The target is the 5'-nucleotidase SurE from Haloarcula marismortui.

Target sequence: MDEPTILLTNDDGIESAGLRAVYDGLSTVGDVTAVAPAEDQSAVGRAISHEVTVHEHELGYAVEGTPSDCVVAGLEALVTDTDLVVAGCNRGANLGAYVLGRSGTVSAAVEATFFDVPAMAVSMYIPVREDAAFADIEANGDSYREAAKATTYLADHAVDAGVFEQCDYLNINAPVAEWGDAQMTVTRPSHLYEMDAEQDGDAVTLHDRIWEHMADGDIPDPEGTDRRAVVDGKVSVSPLTAPHTTEHHEALDAIAETYEPDDGGEAAD

Starting minibinder: SRAERRAAYQQRMDELSDQFQEIMAGFPREIEEAGGEEQEAVKQEYREKFKQFFEAYNQFFAQFEAAERADQ

Structure prediction before any mutation:
């Protein structure tokens, strides 16, 4: 396509440095309108509202709502004929299969896929290691250069090349620019999952032990995973599908056939 | 062995990543070199390249999931 119409959203809010960096990059290859939350909406997943308030903004629209609200309002009311939805750039990586349902950034991309619009979620990995090279990274606009470059490259060519005929959306994780120039690699989300919990009285603390591995720089993830690629200083591109798949299960069909939908609930009355 | 299967899997994933990057790098060059109506032929060629890539990627990913379940 000669100049795609791009809807840009995020979960960090329309004023975030990450959104501006991606907006500037995408504007070199497309007609970009930002439709993004007025305030930070981290950790809301795919929450959706009944009604939202929209305000004009120099980049497009600020929405009093969630990232999913922004995608729906943008695609169905505010931006006509959108060719591509981009969510990002998130401050902080979105790595691993378990994160895909939690991330507002990923959730915005997923929302777009149900409208049959190609989508990309883009996040920036801020190294958790404490060596001197990364101790003072402030995550300003220049920090997002690798994320913006990778996103712009894919937006410029991927739709016309047919990438989205084979996947619903791309999940992109790029290292901070302070790490250096990054190569791009195709990955899958890591299936590593090491959540833990510790109770102290009435309080339960939840631990994501994967971040301890990342802080040590000695992760168990193999080559080809998103986490390995990003820790090695590469841009990770994971092609994904949005609808959950199903499997035919003959034993389950047989079990379902014996289920009696009687009025046993009356006994509970 | 389990270690040998993991090493072979990692090597295959590296090959798939190199394939993807080669296709992506080639597309903008060839589309720029194509004039006018020749661009549609280049687009069709790259659609086929990506179709073949994603078939291989999805097939290998399905094999990986099956192997991981068998190891549990």
């Amino acid at each position: 396509m000669d100049e795609p119409t791009i809807l840009l959203t995020n979960d960090d809010g329309i004023e975030s440095a990450g959104l501006r960096a991606v907006y500037d990059g995408l504007s070199t290859v497309g007609d970009v309108t930002a439709v993004a939350p007025a305030e930070d909406q981290s950790a809301v997943g795919r929450a959706i509202s009944h009604e939202v308030t929209v305000h004009e903004h120099e980049l497009g629209y600020a929405v009093e709502g969630t990232p999913s609200d922004c995608v729906v309002a943008g695609l169905e009311a505010l931006v006509t004929d959108t060719d591509l939805v981009v969510a990002g750039c998130n401050r902080g990586a979105n790595l691993g299969a378990y994160v895909l349902g939690r991330s507002g950034t990923v959730s915005a991309a997923v929302e777009a896929t149900f409208f049959d619009v190609p989508a990309m979620a883009v996040s920036m990995y801020i190294p958790v290691r404490e060596d001197a090279a990364f101790a003072d990274i402030e995550a300003n606009g220049d920090s997002y250069r690798e994320a913006a470059k990778a996103t712009t490259y894919l937006a410029d060519h991927a739709v016309d090349a047919g990438v989205f005929e084979q996947c619903d959306y791309l999940n992109i994780n790029a290292p901070v620019a302070e790490w250096g120039d990054a190569q791009m690699t195709v990955t899958r989300p890591s299936h590593l999952y090491e959540m833990d919990a510790e109770q102290d009285g009435d309080a339960v603390t939840l631990h994501d032990r994967i971040w301890e591995h990342m802080a040590d720089g000695d992760i168990p993830d193999p080559e080809g995973t998103d986490r390995r690629a990003v820790v090695d200083g590469k841009v990770s591109v994971s092609p994904l599908t949005a609808p959950h798949t199903t499997e035919h299960h003959e034993a389950l069909d047989a079990i379902a056939e014996t289920y009696e939908p009687d009025d046993g609930g009356e006994a509970a009355d | 062995s389990r270690a040998e299967r993991r090493a072979a899997y990692q090597q295959r994933m590296d090959e798939l990543s190199d394939q993807f990057q080669e296709i992506m790098a080639g597309f903008p060059r060839e589309i720029e070199e194509a004039g006018g109506e020749e661009q549609e032929a280049v687009k069709q060629e790259y659609r086929e390249k990506f179709k073949q890539f994603f078939e291989a990627y999805n097939q290998f990913f399905a094999q990986f999931e099956a192997a991981e379940r068998a190891d549990q």

All structures and binding outcomes here are computed predictions, not measurements.

What happens when Gln10, in the binder's first helix, is mutated to Glu? Predicted binding is essentially unchanged. Gln10 rests against the target's Glu223, and the similarly sized Glu keeps that contact while also touching Pro222. The starting design remains the incumbent, the best design so far, on which each new variant is built.

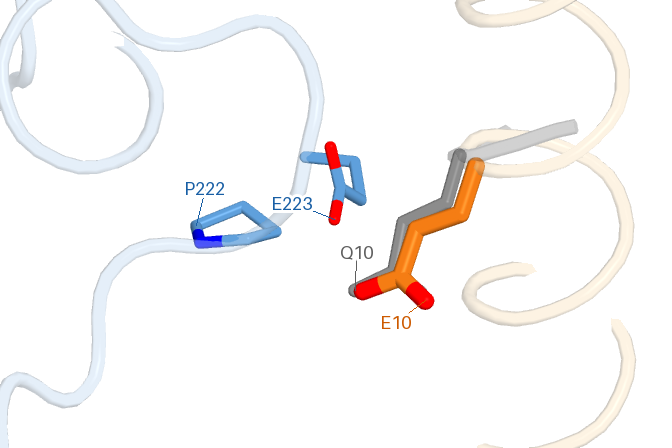
Gln10 to Glu beside target Pro222 and Glu223, with the old side chain gray, the new one orange and target residues blue. Throughout, dashed lines are the polar contacts of just the one model drawn; the discussion ignores those that don't recur across predictions.

How does the binder fare with Phe27 to Val in the first helix, plus Lys51 to Asn and Phe64 to Gln in the second? It is predicted to bind worse. Phe27 lay against the target's His157, Asp160 and Ala161, and Lys51 against Gln166, while Phe64 had no consistent partner. Shorter side chains may leave gaps, but the variant cannot be placed reliably enough to tell.

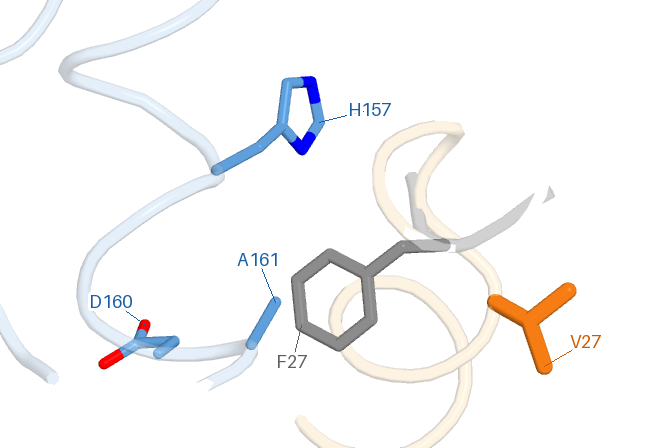
Phe27 to Val with target His157, Asp160 and Ala161.

What about Asp14 to Ala in the first helix, with Phe54 to Trp and Phe61 to Leu in the second? The modelled interaction gets weaker. Asp14 had no regular contact, but Phe54 nestled against the target's Val163, Gln166 and Pro239, and Phe61 against Arg188. Trp might crowd that site, though the binding position is uncertain and no mutation is isolated.

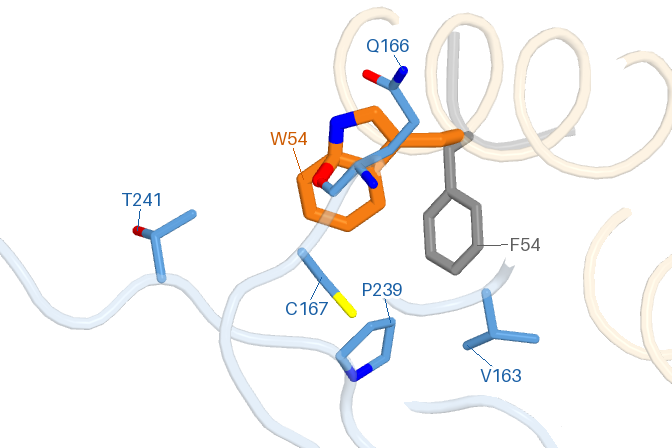
Phe54 to Trp with target Val163, Gln166, Cys167, Pro239 and Thr241.

What follows from Ser17 to Arg, midway along the first helix, with Lys51 to Thr? This variant is expected to be a much weaker binder, with no dependable placement. Ser17 hydrogen-bonded to the target's Thr185 and the backbone of Val186, so close to the strand that a long Arg may not fit. Losing Lys51's contact with target Gln166 could also contribute.

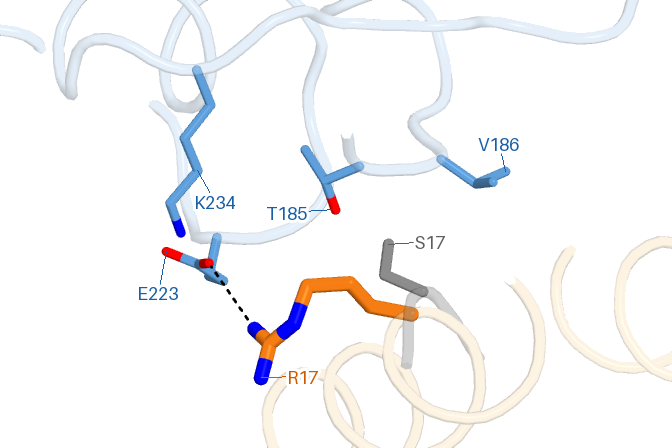
Ser17 to Arg with target Thr185, Val186, Glu223 and Lys234.

What is the effect of Met24 to Ala in the first helix, with Phe53 to Met and Phe61 to Tyr in the second? The set is predicted to be severely damaging. Met24 leaned on the target's Tyr153, Phe53 on Val186 and Phe61 on Arg188. Reduced hydrophobic packing is a plausible cause, but no clear binding arrangement emerges to test it.

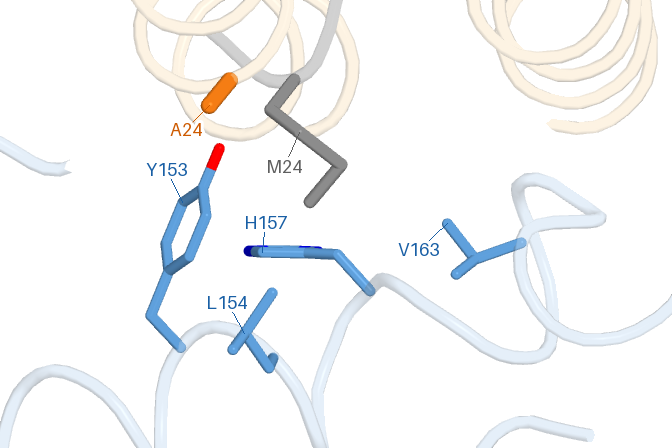
Met24 to Ala with target Tyr153, Leu154, His157 and Val163.

How does Phe50 to Lys alone, in the second helix, turn out? The binder is predicted to bind far worse. Phe50 covered the target's nonpolar Ala161 and Val163. The variant's position is unresolved, but exchanging a ring for a charge on this patch probably sacrifices packing and makes burial costly.

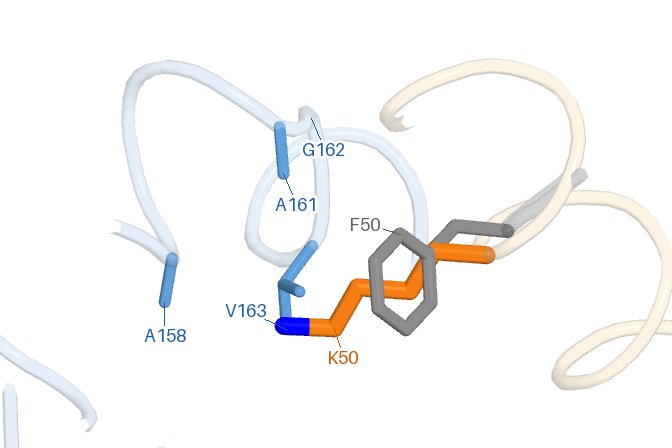
Phe50 to Lys, laid onto the earlier design's pose, with target Ala158, Ala161, Gly162 and Val163.

What comes of Ala25 to Leu in the first helix and Arg47 to Tyr in the second? A weaker binder is expected, and the model cannot settle on a complex. Ala25's backbone hydrogen-bonded to the target's Tyr153, while Arg47 bonded to the backbone at Asp160 and Ala161 and formed a salt bridge with Glu165. Tyr cannot supply that charge, although Leu25 may share responsibility. None of the mutations so far is kept.

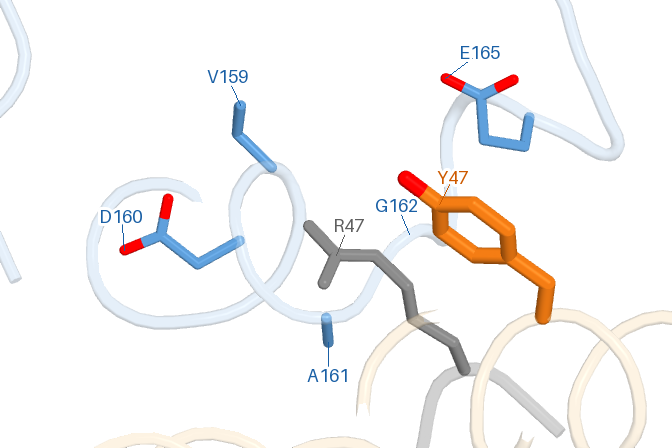
Arg47 to Tyr with target Val159, Asp160, Ala161, Gly162 and Glu165.

What if Phe27 goes to Ile, Phe50 to Tyr and Phe64 to Trp? The combination is predicted to be tolerated, without displacing the incumbent. Ile27 keeps the target's Asp160 and Ala161 but loses His157. Tyr50 holds Val163 and trades Ala161 for Gln166, and Trp64 reaches Pro222. Gains and losses may cancel, and the binder's position 50 apparently accepts another aromatic ring.

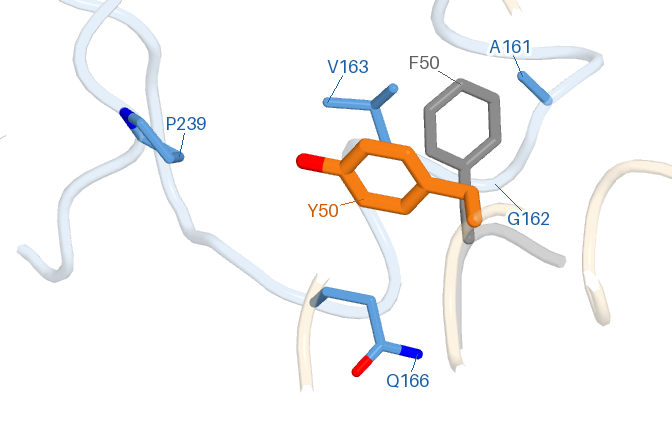
Phe50 to Tyr with target Ala161, Gly162, Val163, Gln166 and Pro239.

What does Gln21 to Asn, in the first helix, do? The modelled interaction gets stronger, and this variant becomes the incumbent. Gln21 both touched the target's Met184 and hydrogen-bonded to its backbone, whereas Asn keeps just the bond. The shorter amide may hold it with less flexibility, though the contacts alone do not explain the gain.

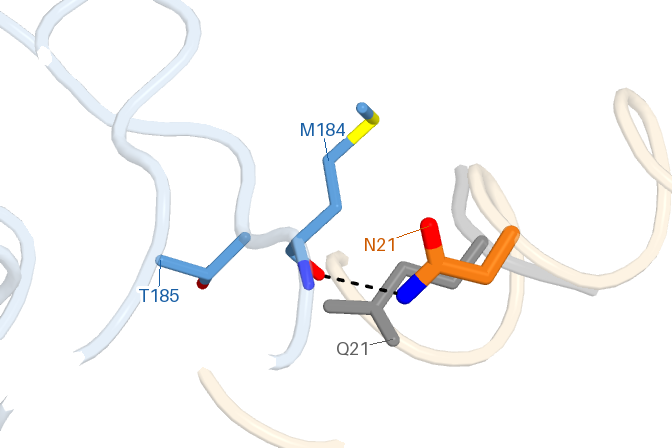
Gln21 to Asn with target Met184 and Thr185.

How do Asp14 to Arg and, late in the second helix, Glu65 to Asp perform? The pair is predicted to bind far better, and both mutations carry forward. Asp14 had no stable partner, but Arg14 forms a salt bridge with the target's Glu223. Glu65 only grazed the target's Arg188, while Asp65 forms a salt bridge with it. Complementary charges probably help, although the credit cannot be divided.

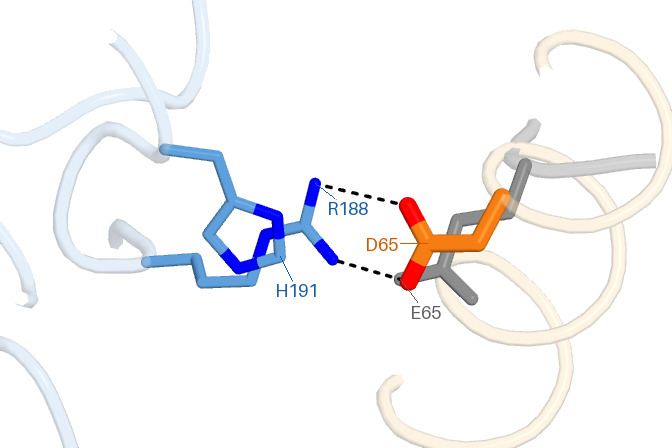
Glu65 to Asp with target Arg188 and His191.

What results from Tyr9 to Gln, Leu16 to Met and Asn21 to His, all in the first helix? They are predicted to be very damaging, so the incumbent stands. Tyr9 lay on the target's Pro222 and hydrogen-bonded to the backbone of Glu223, Leu16 brushed Val186, and Asn21 bonded to Met184. None of the replacements maintains a contact, and the binder's Ser17 loses its bond to Val186, suggesting that this helix loosens.

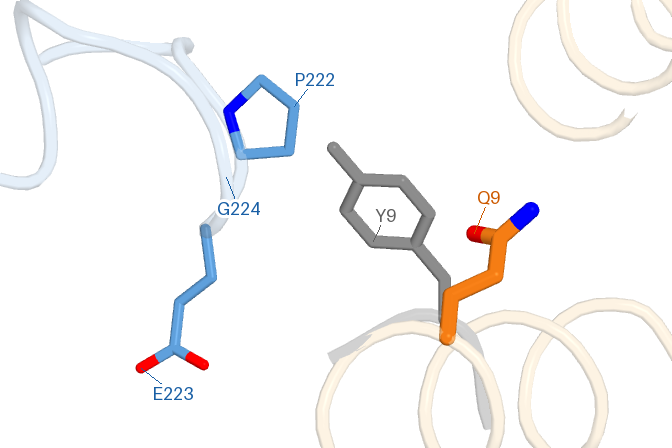
Tyr9 to Gln with target Pro222, Glu223 and Gly224.

And Phe27 to Met with its neighbour Pro28 to Phe? The modelled interaction gets much weaker, and the pair is dropped. Met27 keeps the target's Ala161 and exchanges Asp160 for His157. Pro28 touched only His157, while Phe28 also reaches Tyr153 and Asp156. These added contacts do not explain the decline, though removing proline could alter the local helix shape.

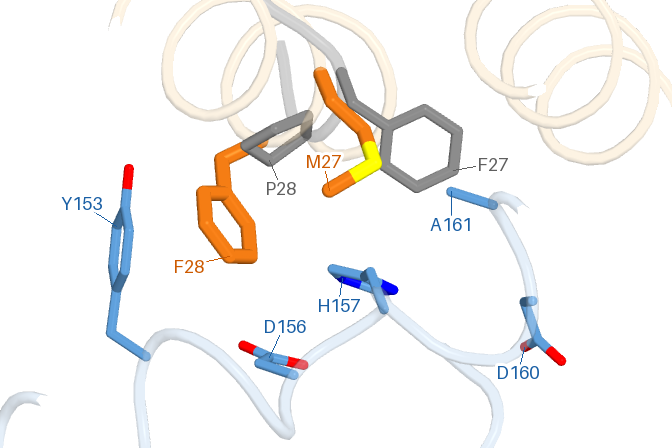
Phe27 to Met and Pro28 to Phe with target Tyr153, Asp156, His157, Asp160 and Ala161.

Where do Arg14 to Ser, Phe50 to Trp and Phe61 to His lead? The combination is predicted to be advantageous and becomes the incumbent. Ser14 gives up the salt bridge with the target's Glu223, which is therefore dispensable here. Trp50 retains the target's Ala161 and Val163, and His61 retains Arg188. Elsewhere, the binder's Arg6 gains a hydrogen bond to the backbone of target Pro220. Trp may cover its patch more fully, but its contribution is not isolated.

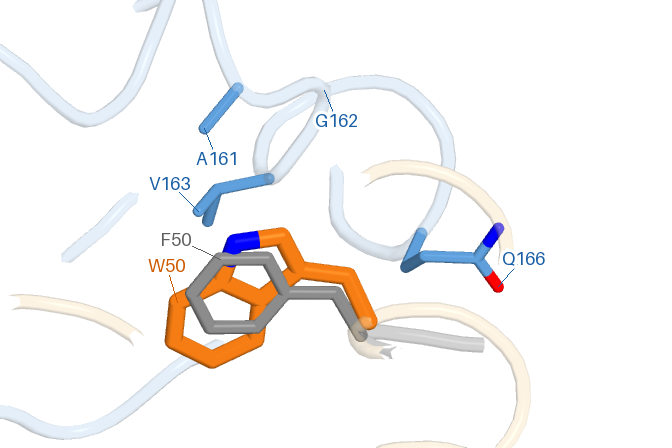
Phe50 to Trp with target Ala161, Gly162, Val163 and Gln166.

What happens with Gln10 to Glu alongside Ser17 to Thr? This variant is expected to be a far weaker binder and is set aside. Glu10 still touches the target's Glu223 but loses Gln10's bond to its backbone and the contact with Pro222. Thr17 keeps the target's Thr185 but loses the bond to Val186. Glu10 was neutral earlier, which casts suspicion on Thr's extra methyl group, although the surrounding design has since changed.

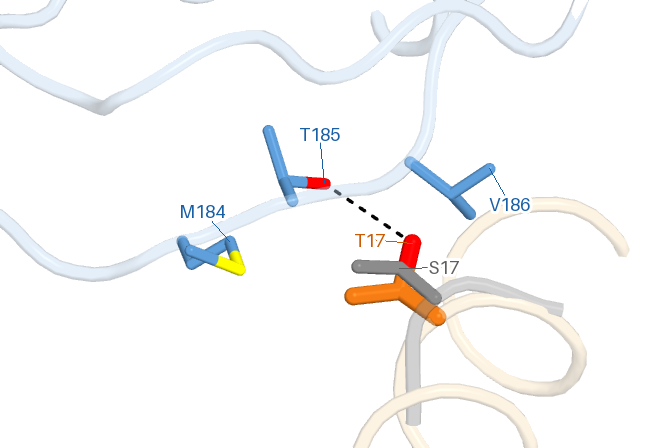
Ser17 to Thr with target Met184, Thr185 and Val186.

How does Asn58 to Tyr, in the second helix, fare? Predicted binding stays about level, so the incumbent is retained. Asn58 had no lasting contact, whereas Tyr reaches the backbone of the target's Gln166. That new hydrogen bond may do little more than replace one to water.

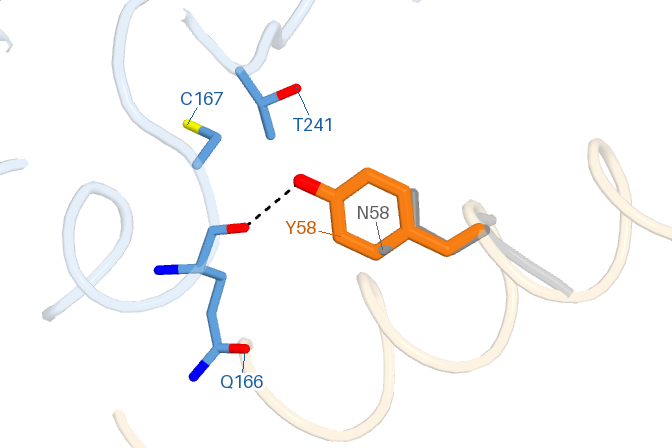
Asn58 to Tyr with target Gln166, Cys167 and Thr241.

What about Tyr57 to Phe, in the same helix? It is predicted to bind much worse and is not kept. Tyr57 rested on the target's Pro239 and hydrogen-bonded to the backbone of Thr187. Phe keeps Pro239 and adds Val186 but lacks the hydroxyl, so that bond appears to matter more than the extra packing.

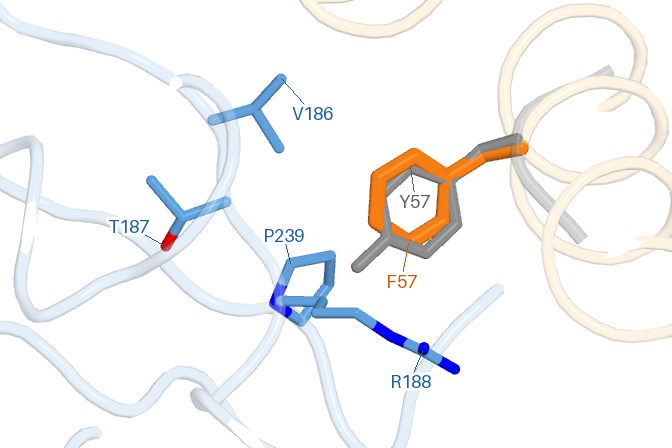
Tyr57 to Phe with target Val186, Thr187, Arg188 and Pro239.

The best design overall carries Asp14 to Ser, Gln21 to Asn, Phe50 to Trp, Phe61 to His and Glu65 to Asp. Its interface is modelled with confidence, and it is predicted to bind far better than the starting design.

Final sequence: SRAERRAAYQQRMSELSDQFNEIMAGFPREIEEAGGEEQEAVKQEYREKWKQFFEAYNQFHAQFDAAERADQ

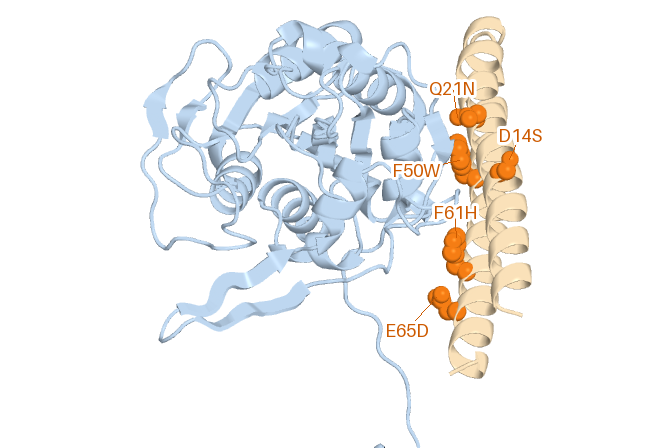
The whole final complex, with the target pale blue, the binder pale orange and side chains that differ from the start as orange spheres.

The predictions favor a binder that hydrogen-bonds to the target's backbone from Met184 to Thr187, using a small Ser17, a short amide at Asn21 and the hydroxyl of Tyr57. They also favor an aromatic ring at binder position 50, over the target's Ala161 and Val163. The evidence is clearest at positions 21, 50 and 57, where single mutations were tested.

Combined mutations give softer support for keeping the binder's Tyr9 on target Pro222, Met24 on Tyr153, Phe54 on Val163 and Pro239, and Pro28 beside His157. They likewise favor opposite charges, with the binder's Arg47 facing Glu165 and Asp65 facing Arg188. The predictions argue against Lys at position 50, losing the hydroxyl at 57 and, less certainly, anything larger than Ser at 17. Added contacts alone do not reliably strengthen the modelled interaction.